# Shaping an antibody Fv against a Rhizobiaceae response regulator

The surface that this antibody covers on its target, a response regulator from Rhizobiaceae, centres on a helix with exposed aromatic and aliphatic side chains. A strand runs beside the helix, and acidic residues border the patch.

Target sequence: MNLPPEGGGPLSNLSALILEDAFLIAYEAEQALLELGANSVVIFQDLVEAVEAINRSDRFDLAVLDLSLSDGNSIEFAKTIKARGIPFVFTSGYAKPEEVATEFPDVPYLEKPYHFDRLKQVIQDLLKNR

Starting Fv: VH: EVQLQQSGAELVRPGALVKLSCKASGFTFKKTYTHWVKQRPEQGLEWIGWISPRSGQTIYDPRFRGKASITADTSSNTAYLQLSSLTSEDAAVYYCATTGVVGGKFNNYWGQGTTLTVSA VL: DIQMTQSPSSLFASLGGKVTITCKASQDINDLLAWFQHKPGKGPRLLIHYADELEPGIPSRFSGSGSGRDYSFSISNLEPEDIATYYCLQLRSRSTFGGGTKLEIK

Structure prediction before any mutation:
Amino acid sequence: MNLPPEGGGPLSNLSALILEDAFLIAYEAEQALLELGANSVVIFQDLVEAVEAINRSDRFDLAVLDLSLSDGNSIEFAKTIKARGIPFVFTSGYAKPEEVATEFPDVPYLEKPYHFDRLKQVIQDLLKNR
Amino acid sequence: EVQLQQSGAELVRPGALVKLSCKASGFTFKKTYTHWVKQRPEQGLEWIGWISPRSGQTIYDPRFRGKASITADTSSNTAYLQLSSLTSEDAAVYYCATTGVVGGKFNNYWGQGTTLTVSA
Amino acid sequence: DIQMTQSPSSLFASLGGKVTITCKASQDINDLLAWFQHKPGKGPRLLIHYADELEPGIPSRFSGSGSGRDYSFSISNLEPEDIATYYCLQLRSRSTFGGGTKLEIK
Repeated sequence: MNLPPEGGGPLSNLSALILEDAFLIAYEAEQALLELGANSVVIFQDLVEAVEAINRSDRFDLAVLDLSLSDGNSIEFAKTIKARGIPFVFTSGYAKPEEVATEFPDVPYLEKPYHFDRLKQVIQDLLKNR
Repeated sequence: EVQLQQSGAELVRPGALVKLSCKASGFTFKKTYTHWVKQRPEQGLEWIGWISPRSGQTIYDPRFRGKASITADTSSNTAYLQLSSLTSEDAAVYYCATTGVVGGKFNNYWGQGTTLTVSA
Repeated sequence: DIQMTQSPSSLFASLGGKVTITCKASQDINDLLAWFQHKPGKGPRLLIHYADELEPGIPSRFSGSGSGRDYSFSISNLEPEDIATYYCLQLRSRSTFGGGTKLEIK
């Protein structure tokens, strides 16, 4: 296990970012991360606010990114997250686009609807490989 | 036993500021989200925004940015809605509601509403 | 913003009958839609989420359906307690209510 020791869970001392414009889906994702022991979880419902937070240098150790948002897609934001070395997973109501497969071949991709146990497993696996 | 108790009716003048409260009991306030909703009789319901009492994070509908400010006090289990520069368009019933109360995945509980009247 | 067009704005029905209310979204909301009941002097009550999933404790005579942009809500075997205003709420982005449907029973 490459995660912090027992007592706080696999995400202990980690801060997570959720970019998801459907509040109830974002809420369920947050609960999954908190069950894994995340120290803080911040929800963004649009790209502009998420970009501003990253530009302010808010610290995040993990991200869950909805690929398709009502104000655009998250591909360019994901490139920024990747460049900063922040592990992340995509979620989407659509099959994986070729651009995502090409630009992010090693990033997990969860199709909606997904069970939150599956999200937890994907996050645990993601952090084990870092 | 879950309750959201809102503050009483307010009568205010145009240009004033008001702060409405929503006191939670019967659940873990810090682990929930508090939403605020505006109802005008012939315009229906309008979602204003939410706050996470755990993190202090807020999100607002763009129509209410600059008008509304949402805060929470975890020591008193109370959420607040502050409305500034009041006009007749702000006269409405305001509700608080929660997401994440124990006992349900999407279990939303609502307060009784607070009537705000704006008069010259 | 996602606009929700709810129809009709008011409705009269008989006890024991059935009514249907519709909501149309300005864009695909991927079944992220809830239905609420609102009675005077009380806060709204969540009946259905994800377009067709009844909340615990809600009678099966309430139902929802639809996909994409087009959603319906029905009440069968109408009872006097069903007199209320009903709202849809899209949950895709920043949550937008429909205009409401006032139900009256003769």

Numbering is sequential along each chain. Antibody residues carry the prefix VH or VL, and residues without a prefix belong to the target. Each step makes one or more replacements in the template, meaning the best design so far. All structures and outcomes are computed, from predicted complexes assessed at their interface, and none is measured.

## The aromatic centre and its borders

Step 1 makes VH W50S in CDR-H2. The tryptophan lies against F23 and I43 and forms a hydrogen bond with Q45. The mutant is classed as affinity-reducing in the prediction, and the template stays. No reliable pose emerges for the variant, but serine is probably too small to supply the nonpolar surface of an indole.

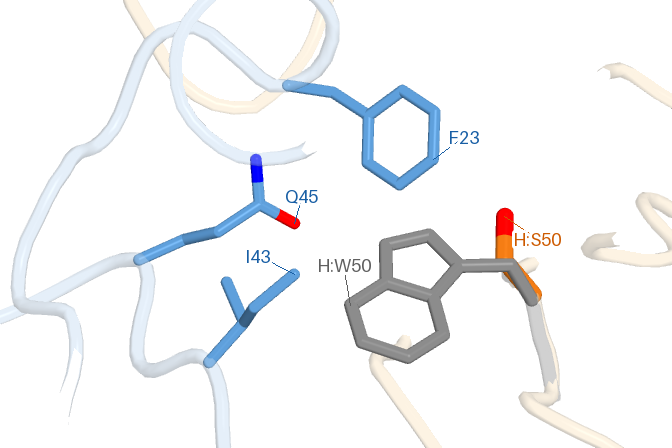
VH W50S, laid onto the earlier design's pose near F23, I43 and Q45, with the old side chain gray, the new one orange and target residues blue. Dashes in these pictures mark polar contacts in a single prediction; a bond that most other predictions lack is treated as absent in the text.

Step 2 combines VH G100H, VH F106W and VL S93L. The glycine grazes Y27, the phenylalanine rests on L24, and the serine contacts D21 and hydrogen-bonds to S70. Once these replacements are made, the predicted interaction is undermined, and they are dropped. The model cannot place this variant with confidence. All three residues grow, so crowding is plausible, though none can be singled out.

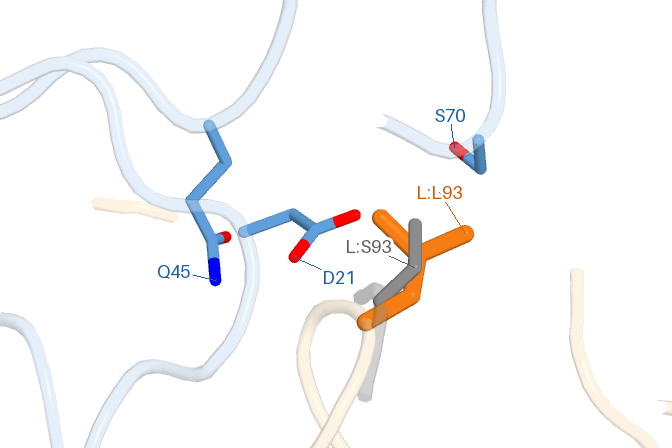
VL S93L with D21, Q45 and S70.

Step 3 joins VL S93L to VH T99I and VH K105Q. The serine has the same partners, D21 and S70, while the threonine meets F23 and Y27 and the lysine just reaches E28. Versus the template, the variant is predicted to bind far worse and is set aside. Its binding geometry is uncertain. Leucine cannot reproduce the serine's hydroxyl bond to S70, a possible cost shared with step 2.

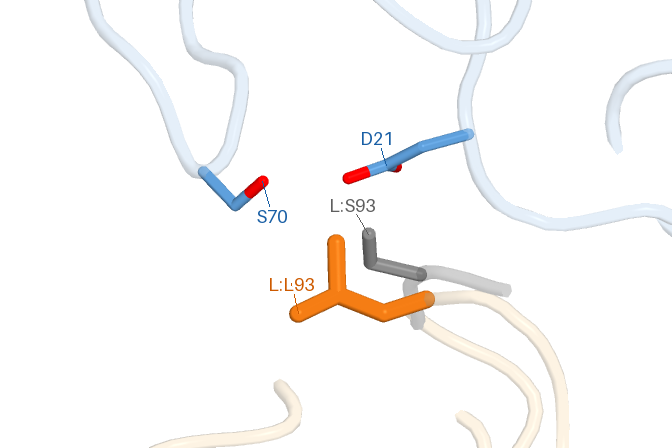
VL S93L with D21 and S70.

Step 4 makes VH Y33F, VL Y50F and VL R92A. VH Y33 contacts F23, Y27, E30 and I43 and hydrogen-bonds to E30, whereas VL Y50 only brushes L24 and E28. VL R92 forms a salt bridge with D21 and a backbone-to-backbone hydrogen bond with A22. In the prediction, this variant seems to bind less strongly than the template, which is retained. With no dependable structure, the lost hydrogen-bond donor for E30 is only a candidate explanation.

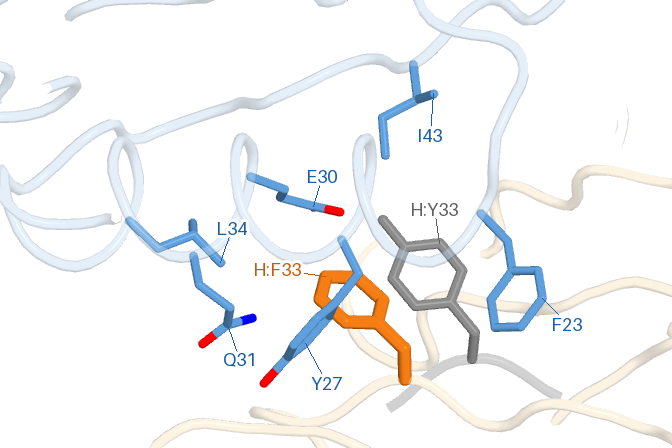
VH Y33F among F23, Y27, E30, Q31, L34 and I43.

Step 5 combines VH T32S, VH T99S and VL R92A. VH T32 has no stable contact, VH T99 touches F23 and Y27, and the arginine pairs with D21. What the variant does to predicted binding is essentially nothing, and the template is unchanged. VH S99 keeps F23 but loses Y27, and VL A92 keeps the main-chain bond to A22. The D21 salt bridge therefore appears dispensable, unless the other replacements offset its loss.

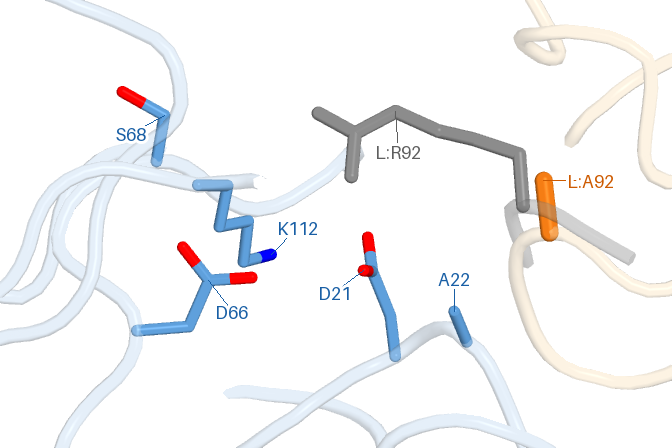
VL R92A with D21, A22, D66, S68 and K112.

## Along the helix

Step 6 makes VH K105T, VL L32W and VL L91I. The lysine skims E28, VL L32 lies on I25, and VL L91 on L24. The computed classification is strongly affinity-reducing, and the mutant is discarded. Its contacts cannot be assigned reliably. A bulky indole or a β-branched isoleucine may fit the helix poorly, although the lost positive charge could also matter.

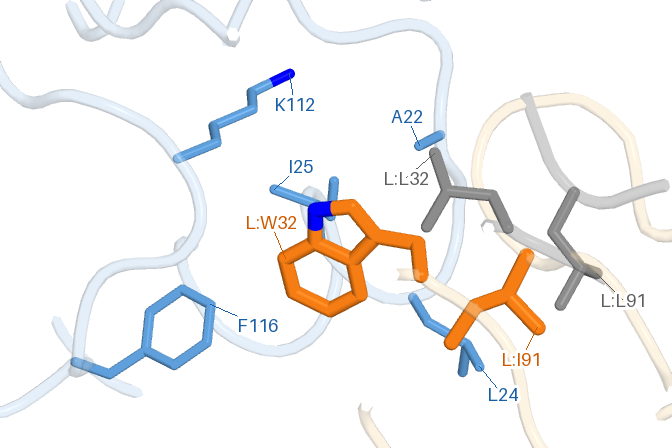
VL L91I and VL L32W with A22, L24, I25, K112 and F116.

Step 7 makes VH S52N, at a CDR-H2 serine with no persistent target contact. With this replacement, the modelled interaction is strengthened, and the variant becomes the template. The asparagine makes marginal contact with E30. Its longer amide side chain may offer the carboxylate a polar partner, although so light a contact is an incomplete explanation.

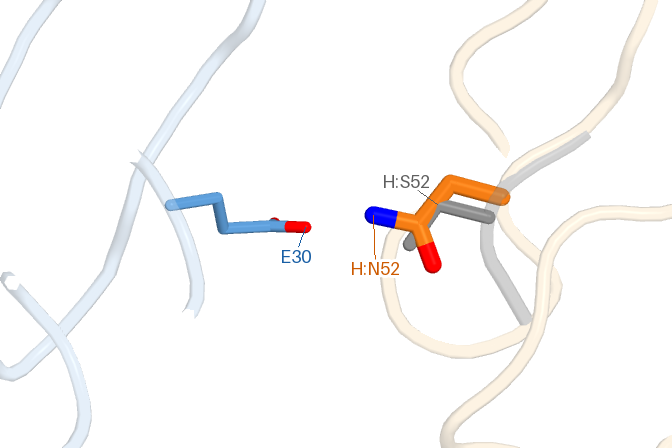
VH S52N with E30.

Step 8 combines VL L32F, VL R92A and VL R94G. The leucine contacts I25, and the arginines form salt bridges with D21 and D46, respectively. Versus the template, this combination is expected to bind far worse, and it is not kept. No trustworthy pose is available. Since VL R92A is tolerated in step 5, suspicion falls on the lost D46 bridge, the flexibility of glycine or the larger ring at VL 32.

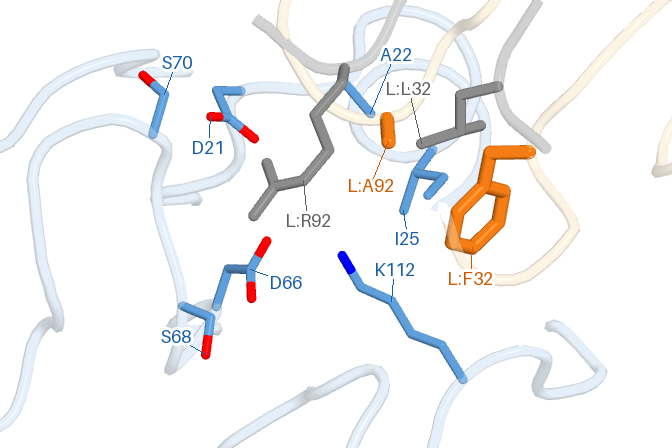
VL R92A and VL L32F with target residues including D21, A22, I25 and K112.

Step 9 makes VH Y33W, VH V101L and VL R92A. In this template the tyrosine touches F23, Y27 and E30 and hydrogen-bonds to E30. The valine lies against Y27 and bonds to it through the backbone, while the arginine pairs with D21. The modelled variant seems to bind more strongly than the template, and all three replacements are carried forward.

VH W33 covers F23, A26, Y27 and I43 and still bonds to E30. VH L101 retains only the backbone bond, and VL A92 lightly touches D21, A22 and K112. The pose also shifts, bringing VH W47 onto F23, VH R54 onto L34 and VH Q57 onto I43. In exchange, VL L32 leaves I25, and the hydrogen bonds from VH W50 to Q45 and from VL S93 to S70 disappear. An indole plausibly suits this site because it is broad and, unlike phenylalanine, remains a donor, but its contribution is not isolated.

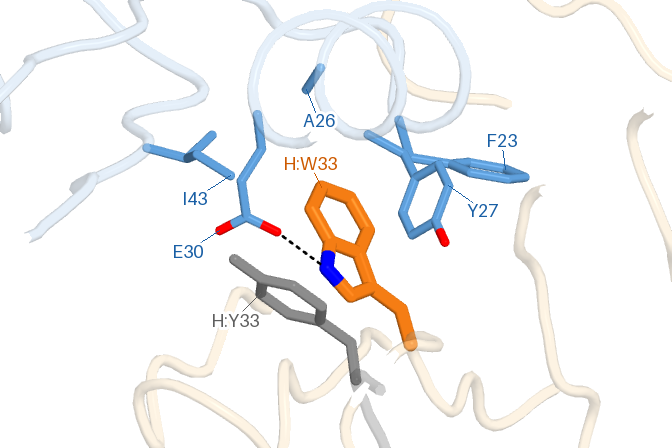
VH Y33W with F23, A26, Y27, E30 and I43.

## The CDR-H3 side

Step 10 makes VH T99V, VH L101R and VH G103N. The threonine contacts F23, the leucine's backbone bonds to Y27, and the glycine has no regular partner. What this variant does to predicted binding is reduce it, so the template stands. VH V99 meets Y27 instead of F23, VH R101 keeps the backbone bond and adds a salt bridge to E28, and VH N103 remains unengaged. VL N30 gains Y94 and VL L32 gains K112, but VL L91 loses F23. Poorer enclosure of F23 may outweigh the new ion pair.

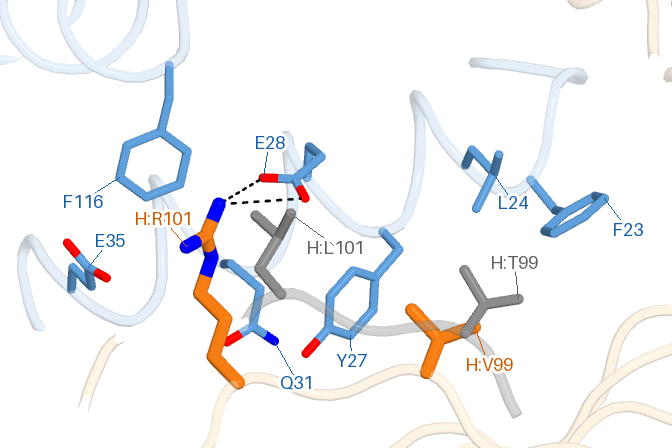
VH L101R and VH T99V with target residues including F23, L24, Y27 and E28.

Step 11 makes VH K105E alone, at a lysine that now lacks any stable target contact. The mutant is classed as affinity-reducing in the calculation and is dropped. The glutamate also finds no partner, while VL Y50 gains a hydrogen bond to E28. These contacts do not explain the result; longer-range repulsion from the acidic target is one possibility.

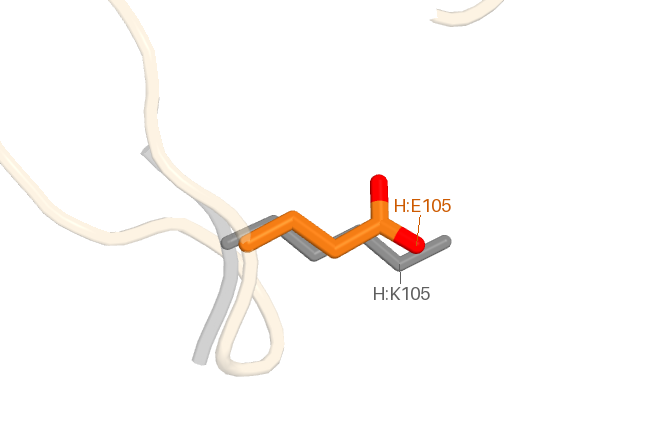
VH K105E, with no target residue near enough to be drawn.

## The VL loops and the rim of the site

Step 12 makes VL N30D in CDR-L1, where the asparagine hydrogen-bonds to the backbone of G93. Once it is made, the predicted interaction is severely undermined, and the asparagine stays. Aspartate only grazes G93. VL L32 gains I25 and VL Y50 gains L24 and a bond to E28, but VH W47 and VL S95 both lose F23. Added negative charge and a loosened hold on F23 are plausible causes.

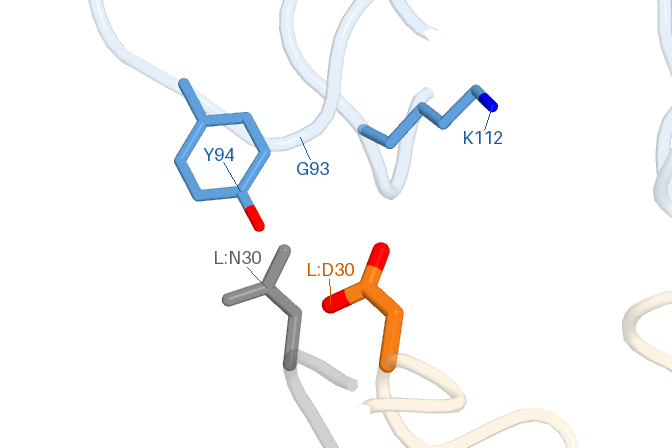
VL N30D with G93, Y94 and K112.

Step 13 combines VH K105E, VL L91Y and VL R94G. The lysine is unengaged and the leucine touches F23. The arginine has a main-chain bond with D21, a salt bridge with D46 and a hydrogen bond to S70. Versus the template, the variant is computed to bind far worse and is rejected.

VH E105 has no partner, VL Y91 lies on L24 and I25 instead of F23, and VL G94 merely brushes D21 and A22. Elsewhere VL L32 gains I25, VL Y50 bonds to E28 and VL L89 reaches F23. Losing the arginine's polar network probably contributes, consistent with step 8, though VH K105E is already unfavorable alone.

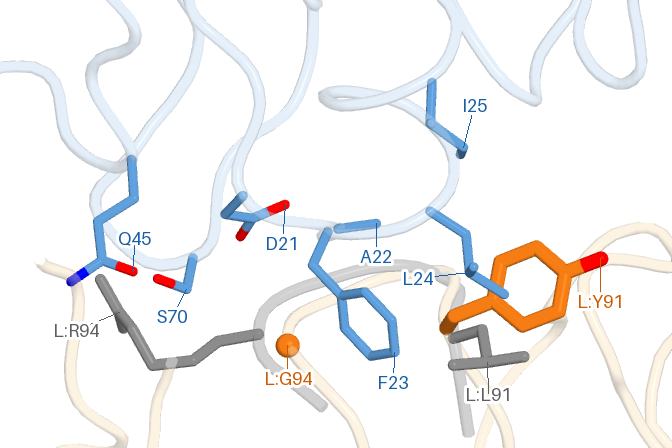
VL L91Y and VL R94G with target residues including D21, F23, L24, I25 and S70.

Step 14 makes VH T32S, VH R54L and VL N30F. The threonine skims Y27, the arginine rests on L34, and the asparagine bonds to the G93 backbone. The variant seems, by prediction, to bind more strongly than the template, and replaces it. VH S32 still skims Y27, VH L54 keeps L34, and VL F30 lies against G93 and Y94. Leucine may better match the nonpolar L34, and the phenyl ring may repay the lost hydrogen bond with packing, as aspartate does not. Their contributions cannot be separated.

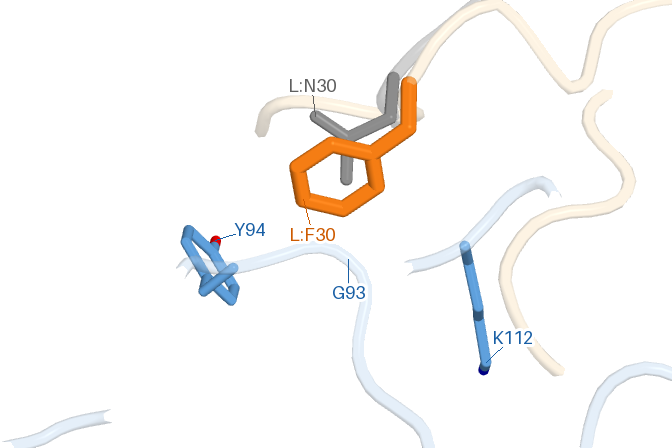
VL N30F with G93, Y94 and K112.

## The resulting interface

The step 14 variant is the best overall, with a confidently modelled interface and far better predicted binding than the start. It carries VH T32S, VH Y33W, VH S52N, VH R54L, VH V101L, VL N30F and VL R92A.

Final Fv: VH: EVQLQQSGAELVRPGALVKLSCKASGFTFKKSWTHWVKQRPEQGLEWIGWINPLSGQTIYDPRFRGKASITADTSSNTAYLQLSSLTSEDAAVYYCATTGLVGGKFNNYWGQGTTLTVSA VL: DIQMTQSPSSLFASLGGKVTITCKASQDIFDLLAWFQHKPGKGPRLLIHYADELEPGIPSRFSGSGSGRDYSFSISNLEPEDIATYYCLQLASRSTFGGGTKLEIK

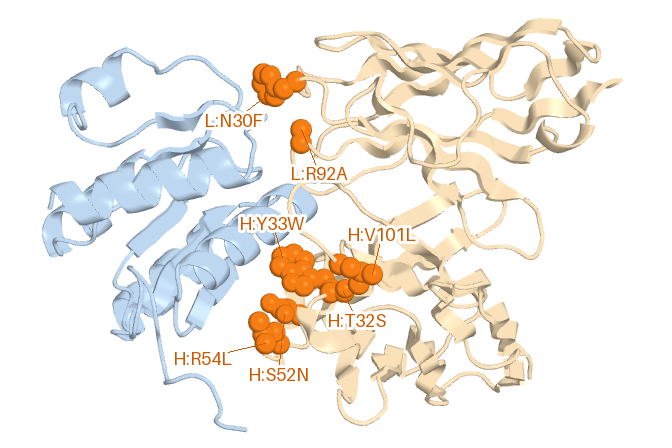
The whole final complex, with the target pale blue, the binder pale orange and side chains that differ from the start as orange spheres.

The predictions favor a binder that encloses F23, here with VH W33, VH H35, VH W47, VH W50, VH T99, VL L91 and VL S95. They favor a large aromatic at VH 50 and hydrogen-bond donors for E30 at VH 33 and VH 52, both of which bond to it in the final model. Around this core, nonpolar side chains suit the rim: VH F106 on L24, VH L54 on L34, VH I59 on I43 and VL F30 on G93 and Y94. VH Q57 bonds to the I43 backbone, while VL R94 pairs with D46 and VH R65 with D46 and E49. Alanine suffices at VL 92.

The predictions disfavor serine at VH 50 and acidic replacements at VL 30 or VH 105. On the weaker evidence of combined replacements, they also disfavor glycine at VL 94, leucine at VL 93, aromatics at VL 32, and new peripheral contacts gained at the expense of packing around F23.